# Tuning a minibinder against a halobacterial output domain protein

The target is a halobacterial output domain-containing protein from Halorubrum.

Target sequence: MTDVDRVAVESSAERGREHRDTYDWTATSPSAGVVETVATATGRDPLALPQLYDSVETDALDSLVRASGCGLSVTFGFAGCEVTAESDGTVSVRPLGADDDAEP

Starting binder, 82 residues: SPPFVYVNFSNPYAPLAEIFMDVVRNGASLEEARERLVREFAGFDPEKVGEIFALMAKLMKIEDPEIERLPEEVVRELRERQ

Predicted structure:
């Protein structure tokens, strides 16, 4: 087997270990998408993660991210990661402490 | 790790997050925040403005009664300006 097409995907490496998944918020709740993406990004069992509600009020997270017409994102710390959930369906995860460029 | 939460908008609702943060993090006057919200969001759906503000407070688990009452006051004033 030859090396396959990793050539075109340098953008993932340039984002400093950002992991990203996309969801349909009418089928998956933002809270569920966050947990799933973080579990994948960290290689952890979802049941072994901290409780999401300890970081944010999860009903409000779901409602805000689903708010129509807003072009909205919510960013917060969860499970040792910086997590961003966006109204367009995107969840992005990067480790806290892997980049020291975070705002004070 | 220390908890942090912030909301960003890439649309006309951007002042909502700014005003909210001024109140909850910077000690801005609630009366001035109310006046800014009514001014900046004249012509918007009043219920949506109030709902988004209240959801941001809930998201951050803020239980200050004055902050919780602010969206209701803003909605009332925005309706009156229609």
């Amino acid at each position: 087997m030859t090396d396959v097409d990793r050539v075109a995907v340098e953008s993932s490496a340039e984002r400093g270990r950002e992991h990203r998944d996309t969801y349909d918020w009418t089928a998956t709740s933002p809270s569920a998408g966050v947990v799933e993406t973080v579990a994948t990004a960290t290689g952890r069992d979802p049941l072994a993660l901290p409780q999401l509600y300890d970081s944010v009020e999860t009903d409000a997270l779901d409602s805000l991210v689903r708010a129509s017409g807003c072009g909205l994102s919510v960013t917060f710390g969860f499970a040792g990661c910086e997590v961003t959930a966006e109204s367009d369906g995107t969840v992005s995860v990067r480790p806290l402490g892997a980049d020291d460029d975070a705002e004070p | 790790s220390p908890p942090f939460v912030y909301v960003n908008f890439s649309n006309p609702y951007a002042p909502l997050a700014e005003i909210f943060m001024d109140v909850v993090r910077n000690g801005a006057s609630l009366e001035e925040a109310r006046e800014r919200l009514v001014r900046e969001f004249a012509g918007f759906d009043p219920e949506k403005v109030g709902e988004i503000f209240a959801l941001m407070a809930k998201l951050m688990k803020i239980e200050d009664p004055e902050i919780e009452r602010l969206p209701e006051e803003v909605v009332r004033e925005l309706r009156e300006r229609q």

The target's site combines an exposed strand, Leu72 to Gly77, with neighbouring helices and loops that carry Val56, Ala60 and Leu64. The binder pairs its first strand with the target's strand and lays its third helix against the helical surface.

Every effect on binding described here, like every structure, comes from computation rather than experiment. Each trial mutates the reference, the best design so far. Residues belong to the binder unless marked as the target's.

## The paired strand and the ends of the third helix

Trial 1, S1F with Y6W, leaves a weaker predicted binder. Trp6 keeps the backbone hydrogen bond to target Thr75, while Phe1 gives up only a glancing contact with target Leu96. These contacts do not explain the decline.

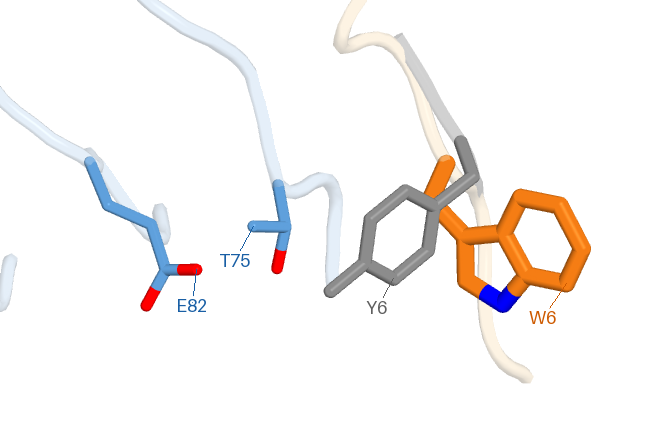
Y6W near target Thr75 and Glu82, with the old side chain gray, the new one orange and target residues blue. Here and below, any dashes link polar atoms that lie close in one sampled model; some don't hold up in repeat predictions, and the text doesn't count them.

In trial 2, N8H with F9M is predicted to perform better against the target and becomes the reference. His8 keeps the backbone bond to target Ser73, Met9 rests against target Leu72 as phenylalanine did, and Ser10 loses one hydrogen bond to target Gly71. No new contact accounts for the gain, and neither mutation is tested alone.

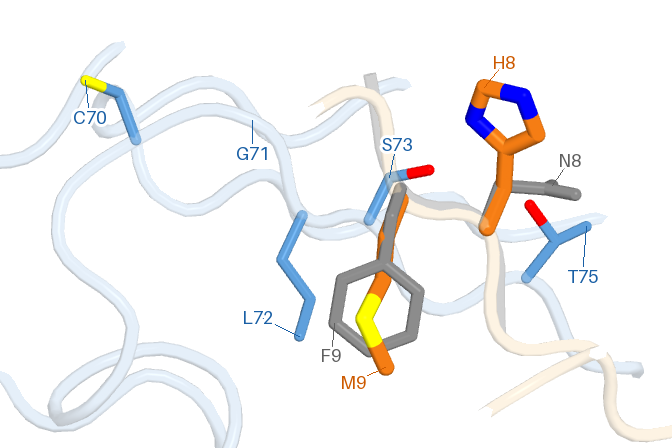
N8H and F9M beside target Leu72 and Ser73.

Trial 3, H8K with L59K, seems to bind far less strongly than the reference in the model. No reliable pose emerges, so its contacts are unknown. Leu59 normally sits among target Val56, Ala60, Leu61, Leu64 and Val74, where burying a charge would plausibly be costly, although Lys8 may contribute.

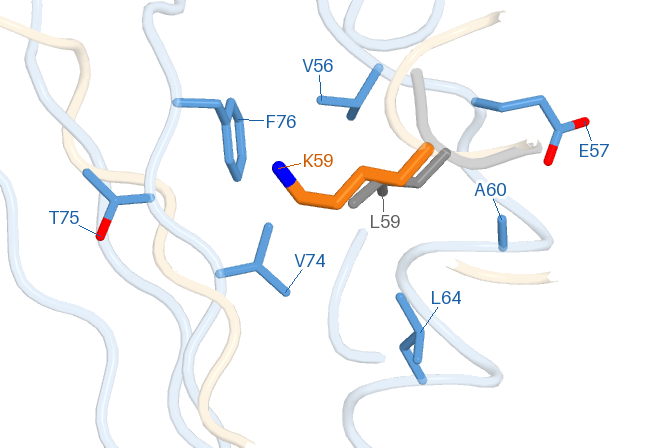
L59K laid onto the earlier design's pose, among target Val56, Ala60, Leu64 and Val74.

Trial 4, A42P with K48L, leaves the binder much weaker by prediction. Leucine cannot replace the hydrogen bond from Lys48 to the backbone of target Ala67. Loop position 42 makes no lasting target contact before or after, but proline could restrict the loop's shape.

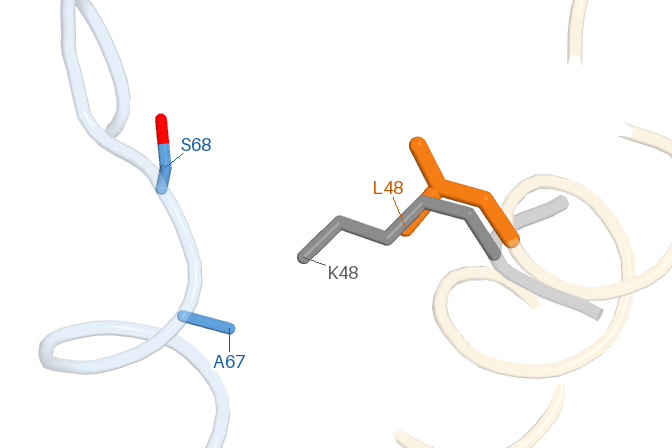
K48L near target Ala67 and Ser68.

In trial 5, F4W with V5Y performs worse than the reference in predicted binding. Trp4 loses the backbone bond to target Gly77 and the contact with target Phe76. Tyr5 keeps valine's partners and adds a hydrogen bond to the backbone of target Ser55. Two larger side chains may disturb the strand pairing.

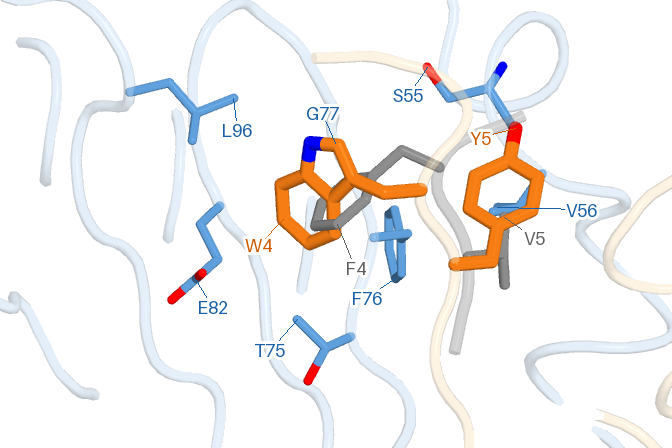
F4W and V5Y near target Ser55, Phe76 and Gly77.

Trial 6, Y6D with K58R, is expected to bind about as strongly as the reference, which stays in place. Asp6 retains the backbone bond to target Thr75, which needs no particular side chain. Arg58 turns packing against target Glu57 into a salt bridge, with no net benefit for the pair.

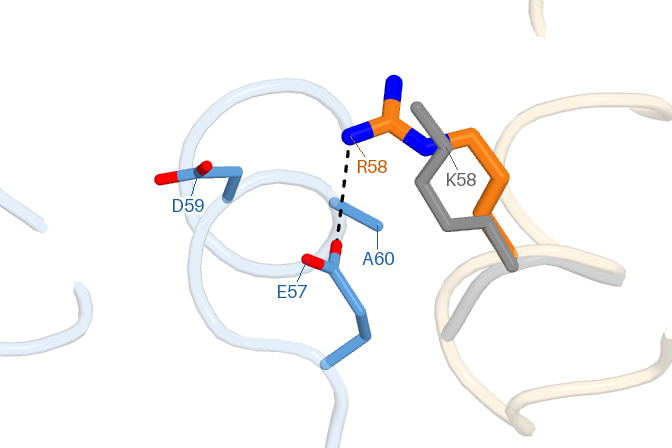
K58R beside target Glu57, Asp59 and Ala60.

## The helix face and the adjoining strand

Trial 7, E51L with L55F, leaves a far weaker predicted binder. Position 51 makes no lasting target contact in either form. Leu55 touches target Ala60, Ser63 and Leu64, whereas Phe55 keeps only the last two. Backbone bonds from Phe4 to target Gly77 and from Leu59 to target Glu57 also disappear, suggesting that the binder shifts.

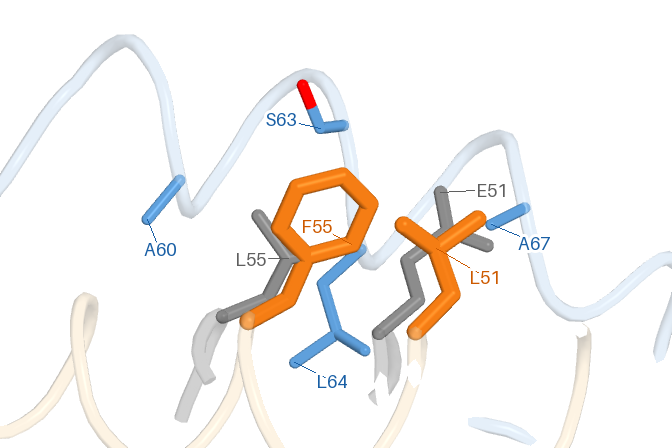
L55F and E51L near target Ala60, Ser63, Leu64 and Ala67.

In trial 8, I52V with L55I is predicted to perform far worse than the reference. Val52 still only grazes target Leu64, and Ile55 loses target Ser63. Met56 and Leu59 both lose target Leu64, although Val7 gains it. Branching next to the backbone at position 55 may change how the helix seats.

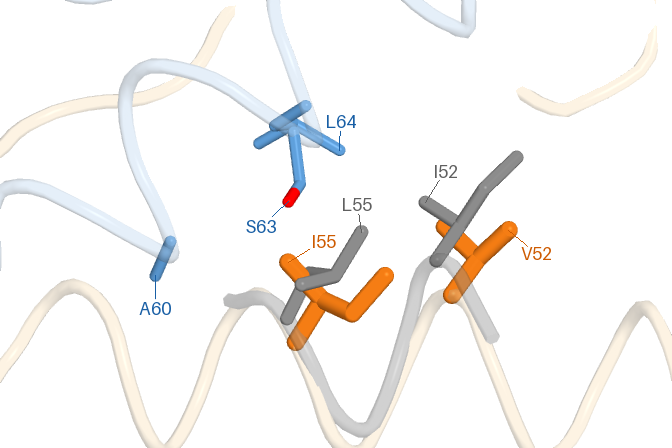
L55I and I52V near target Ala60, Ser63 and Leu64.

Trial 9, M56F with K58H, appears in the model to bind much less strongly. Phe56 still meets target Leu64, but His58 scarcely reaches target Glu57 and Ala60, against which lysine lay. Rigid rings may fit here less readily than long, flexible chains.

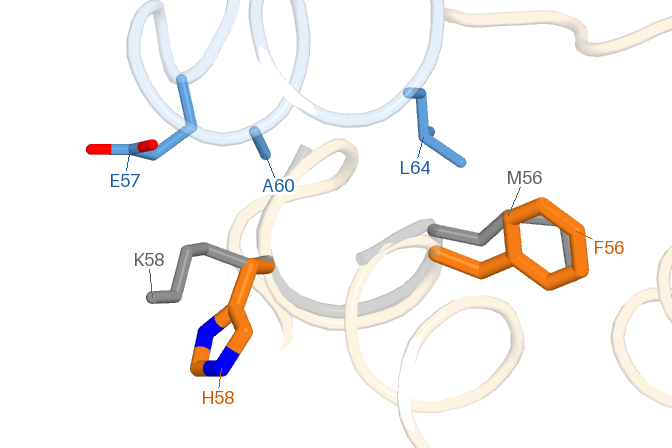
K58H and M56F near target Glu57, Ala60 and Leu64.

Trial 10, F4V with V5H, leaves predicted binding weaker. Val4 holds the backbone bond to target Gly77 but loses phenylalanine's packing across target Phe76, Gly77, Glu82 and Leu96. His5 keeps target Phe76 and loses target Val56. Reduced nonpolar coverage is a likely cause.

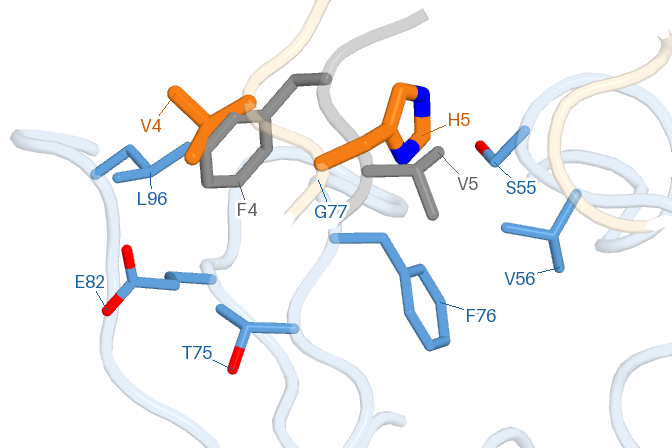
V5H and F4V near target Val56, Phe76, Glu82 and Leu96.

In trial 11, Y6F with L55K is computed to perform on par with the reference and is not kept. Phe6 preserves the backbone bond to target Thr75. Lys55 lies against target Ser63 and Leu64, perhaps using its hydrocarbon stem much as leucine would. It loses target Ala60, and Met56 loses target Leu64, so neither contact looks indispensable.

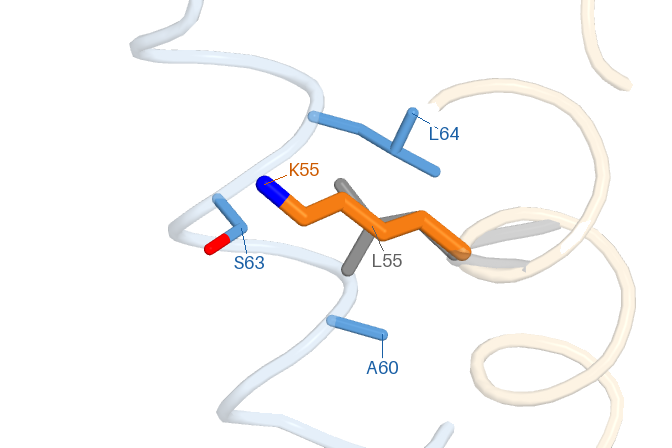
L55K beside target Ala60, Ser63 and Leu64.

Trial 12, K48R with I52H, is expected to bind far less strongly than the reference. Arg48 loses the hydrogen bond to target Ala67. His52 gains packing with target Leu64 and a hydrogen bond to target Ser68, but Met56 and Leu59 lose target Leu64. The new contacts may come at the expense of the rest of the helix.

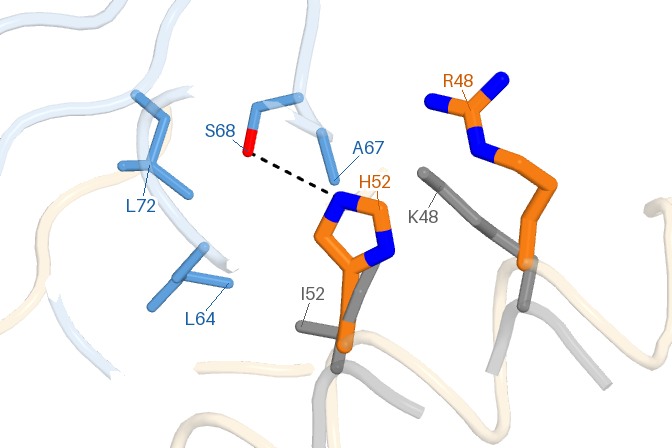
I52H and K48R near target Leu64, Ala67 and Ser68.

Trial 13, L55F with L59I, leaves a much weaker binder in the model. Phe55 again misses target Ala60. Ile59 keeps leucine's nonpolar neighbours but loses the backbone bond to target Glu57, and Lys61 loses its bond to target Tyr53. Shape therefore seems to matter alongside hydrophobicity.

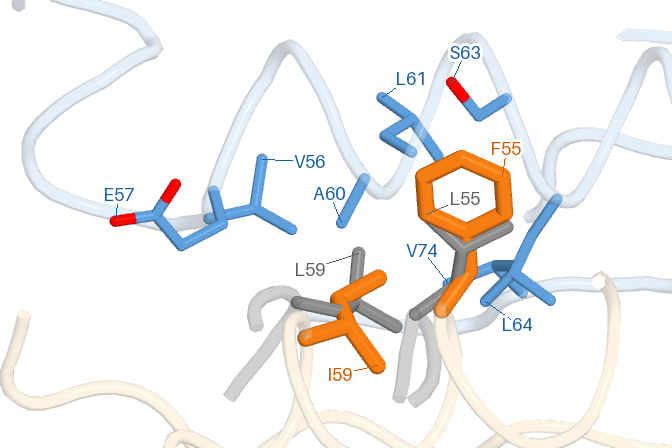
L59I and L55F near target Val56, Glu57, Ala60 and Leu64.

In trial 14, L55D with K58T fares far worse in predicted binding. Asp55 forms a hydrogen bond to target Ser63, and Thr58 keeps lysine's partners. Elsewhere, contacts rearrange: Val5 loses target Val56, and Leu59 loses its backbone bond to target Glu57. Both new residues favor helices less than those they replace, which may contribute.

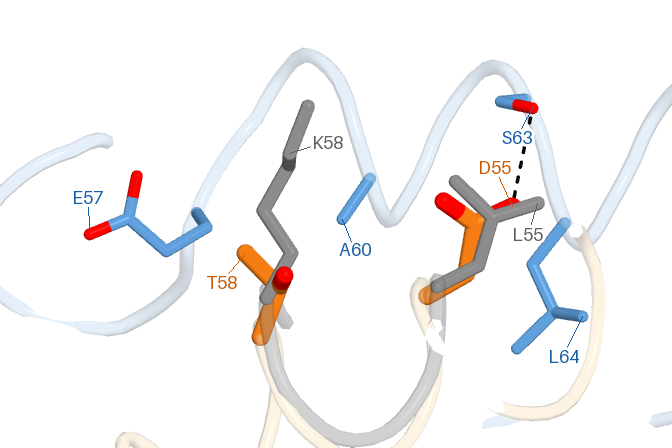
L55D and K58T near target Glu57, Ser63 and Leu64.

Trial 15, V5E with L55I, seems by computation to bind much less strongly. Ile55 retains leucine's partners, although Leu59 again loses target Leu64. Glu5 gives up valine's packing with target Val56 and Phe76, a nonpolar patch that probably suits a carboxylate poorly.

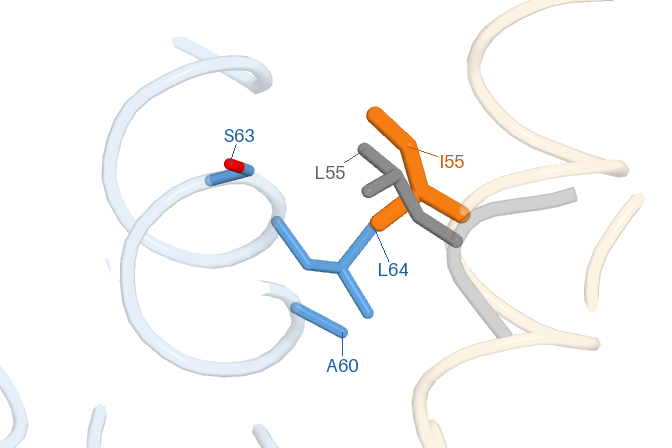
L55I beside target Ala60, Ser63 and Leu64.

## Around the target's Cys70 loop

Trial 16, D22A with I52L, leaves a stronger predicted binder, which becomes the reference. Where Ile52 only brushed target Leu64, Leu52 packs against target Cys70. Tyr13 also meets that cysteine, and Ser10 gains hydrogen bonds to the backbone of target Cys70 and Gly71. Leucine may help seat this loop, though Ala22, with no lasting target contact, could help by stabilizing the first helix.

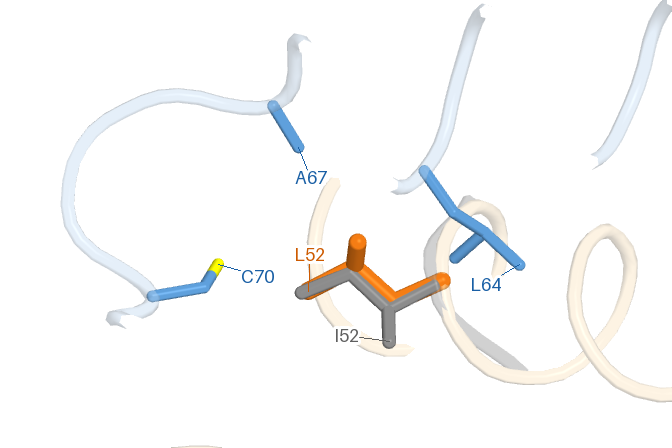
I52L near target Leu64, Ala67 and Cys70.

In trial 17, P3R with M9T is predicted to perform worse than the new reference. Arg3 adds hydrogen bonds to the backbone of target Asp54 and Ser55. However, Thr9 loses target Leu72, Leu52 loses target Cys70, and Ser10 loses its newly gained bonds. Threonine may be too short and polar to support this corner.

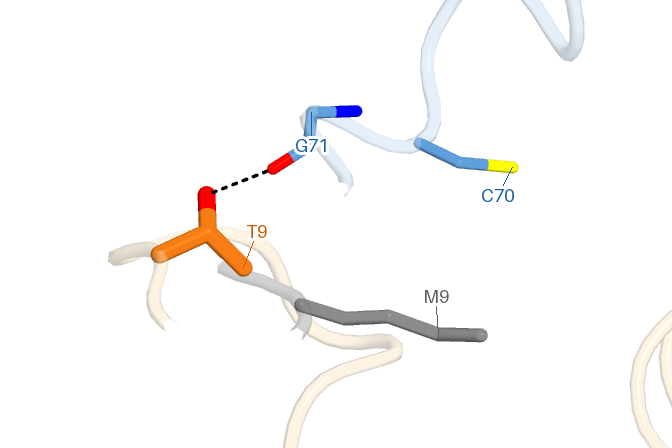
M9T near target Cys70 and Gly71, with the old binder laid onto the new pose.

Trial 18, Y13I with L55Y, is expected to bind far less strongly. Ile13, in the first helix, still touches target Cys70, and Tyr55 keeps target Ser63 and Leu64 but not Ala60. Hydrogen bonds from Ser10 to target Cys70 and from Lys48 to its current partner, target Ser68, disappear. A ring at position 55 may again displace the helix.

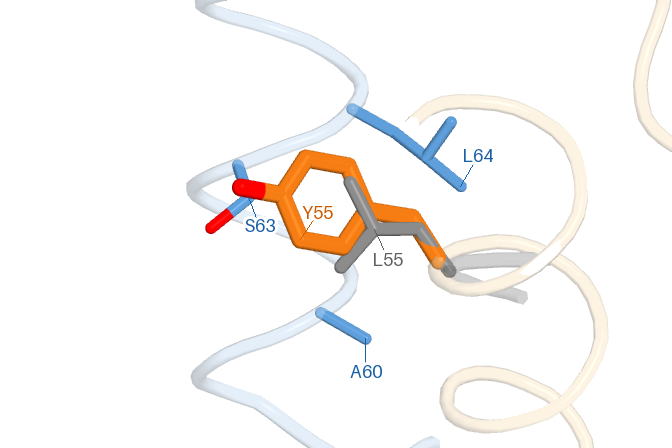
L55Y beside target Ala60, Ser63 and Leu64.

Trial 19, H8N with M9F, leaves an equally good predicted binder, so the reference stands. Asn8 keeps the backbone bond to target Ser73, and Phe9 touches target Cys70 and Leu72, while Ser10 loses its bond to that cysteine. This reverses trial 2 without evident cost, suggesting that the earlier gain depends on the surrounding sequence.

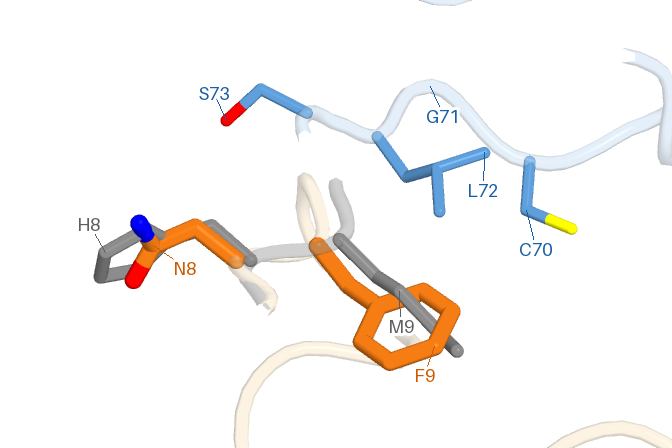
M9F and H8N near target Cys70, Leu72 and Ser73.

## The whole interface

The best design is that of trial 16, carrying N8H, F9M, D22A and I52L. Its predicted binding is far better than the starting design's, and its interface is modelled with confidence.

Final sequence: SPPFVYVHMSNPYAPLAEIFMAVVRNGASLEEARERLVREFAGFDPEKVGELFALMAKLMKIEDPEIERLPEEVVRELRERQ

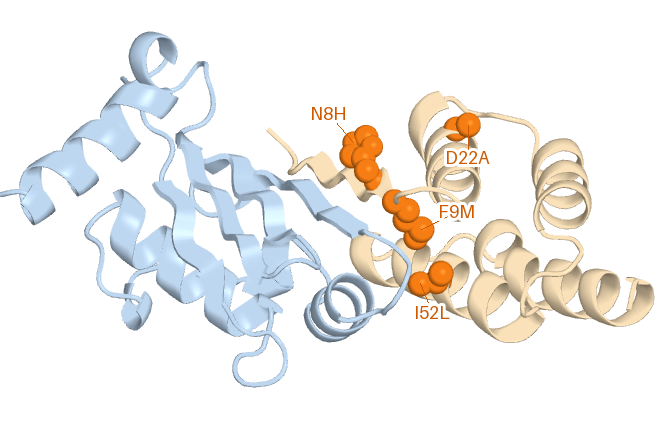
The final complex, with the target pale blue, the binder pale orange and side chains that differ from the start as orange spheres.

The predictions favor a strand whose backbone pairs with target Gly77, Thr75 and Ser73 through positions 4, 6 and 8, the last two allowing some variety. They prefer phenylalanine at 4, a compact nonpolar valine at 5, and methionine or phenylalanine at 9 against target Leu72. Around target Cys70, the preferred arrangement combines hydrogen bonds from Ser10 with packing by Tyr13 and Leu52.

Along the third helix, they favor Leu59 in the target's nonpolar pocket, Met56 beside target Leu64, and Lys48 and Lys61 bonding to target backbone at either end. Position 55 accepts leucine or lysine, and position 58 lysine or arginine.

Because the mutations come in pairs, individual liabilities remain inferences. The predictions argue against charge at 5 or 59, threonine at 9, replacing Lys48, and rings, isoleucine or aspartate at 55. Above all, they discourage changes that cost Leu59 its contact with target Leu64 or its backbone bond to target Glu57, even when a new hydrogen bond appears elsewhere.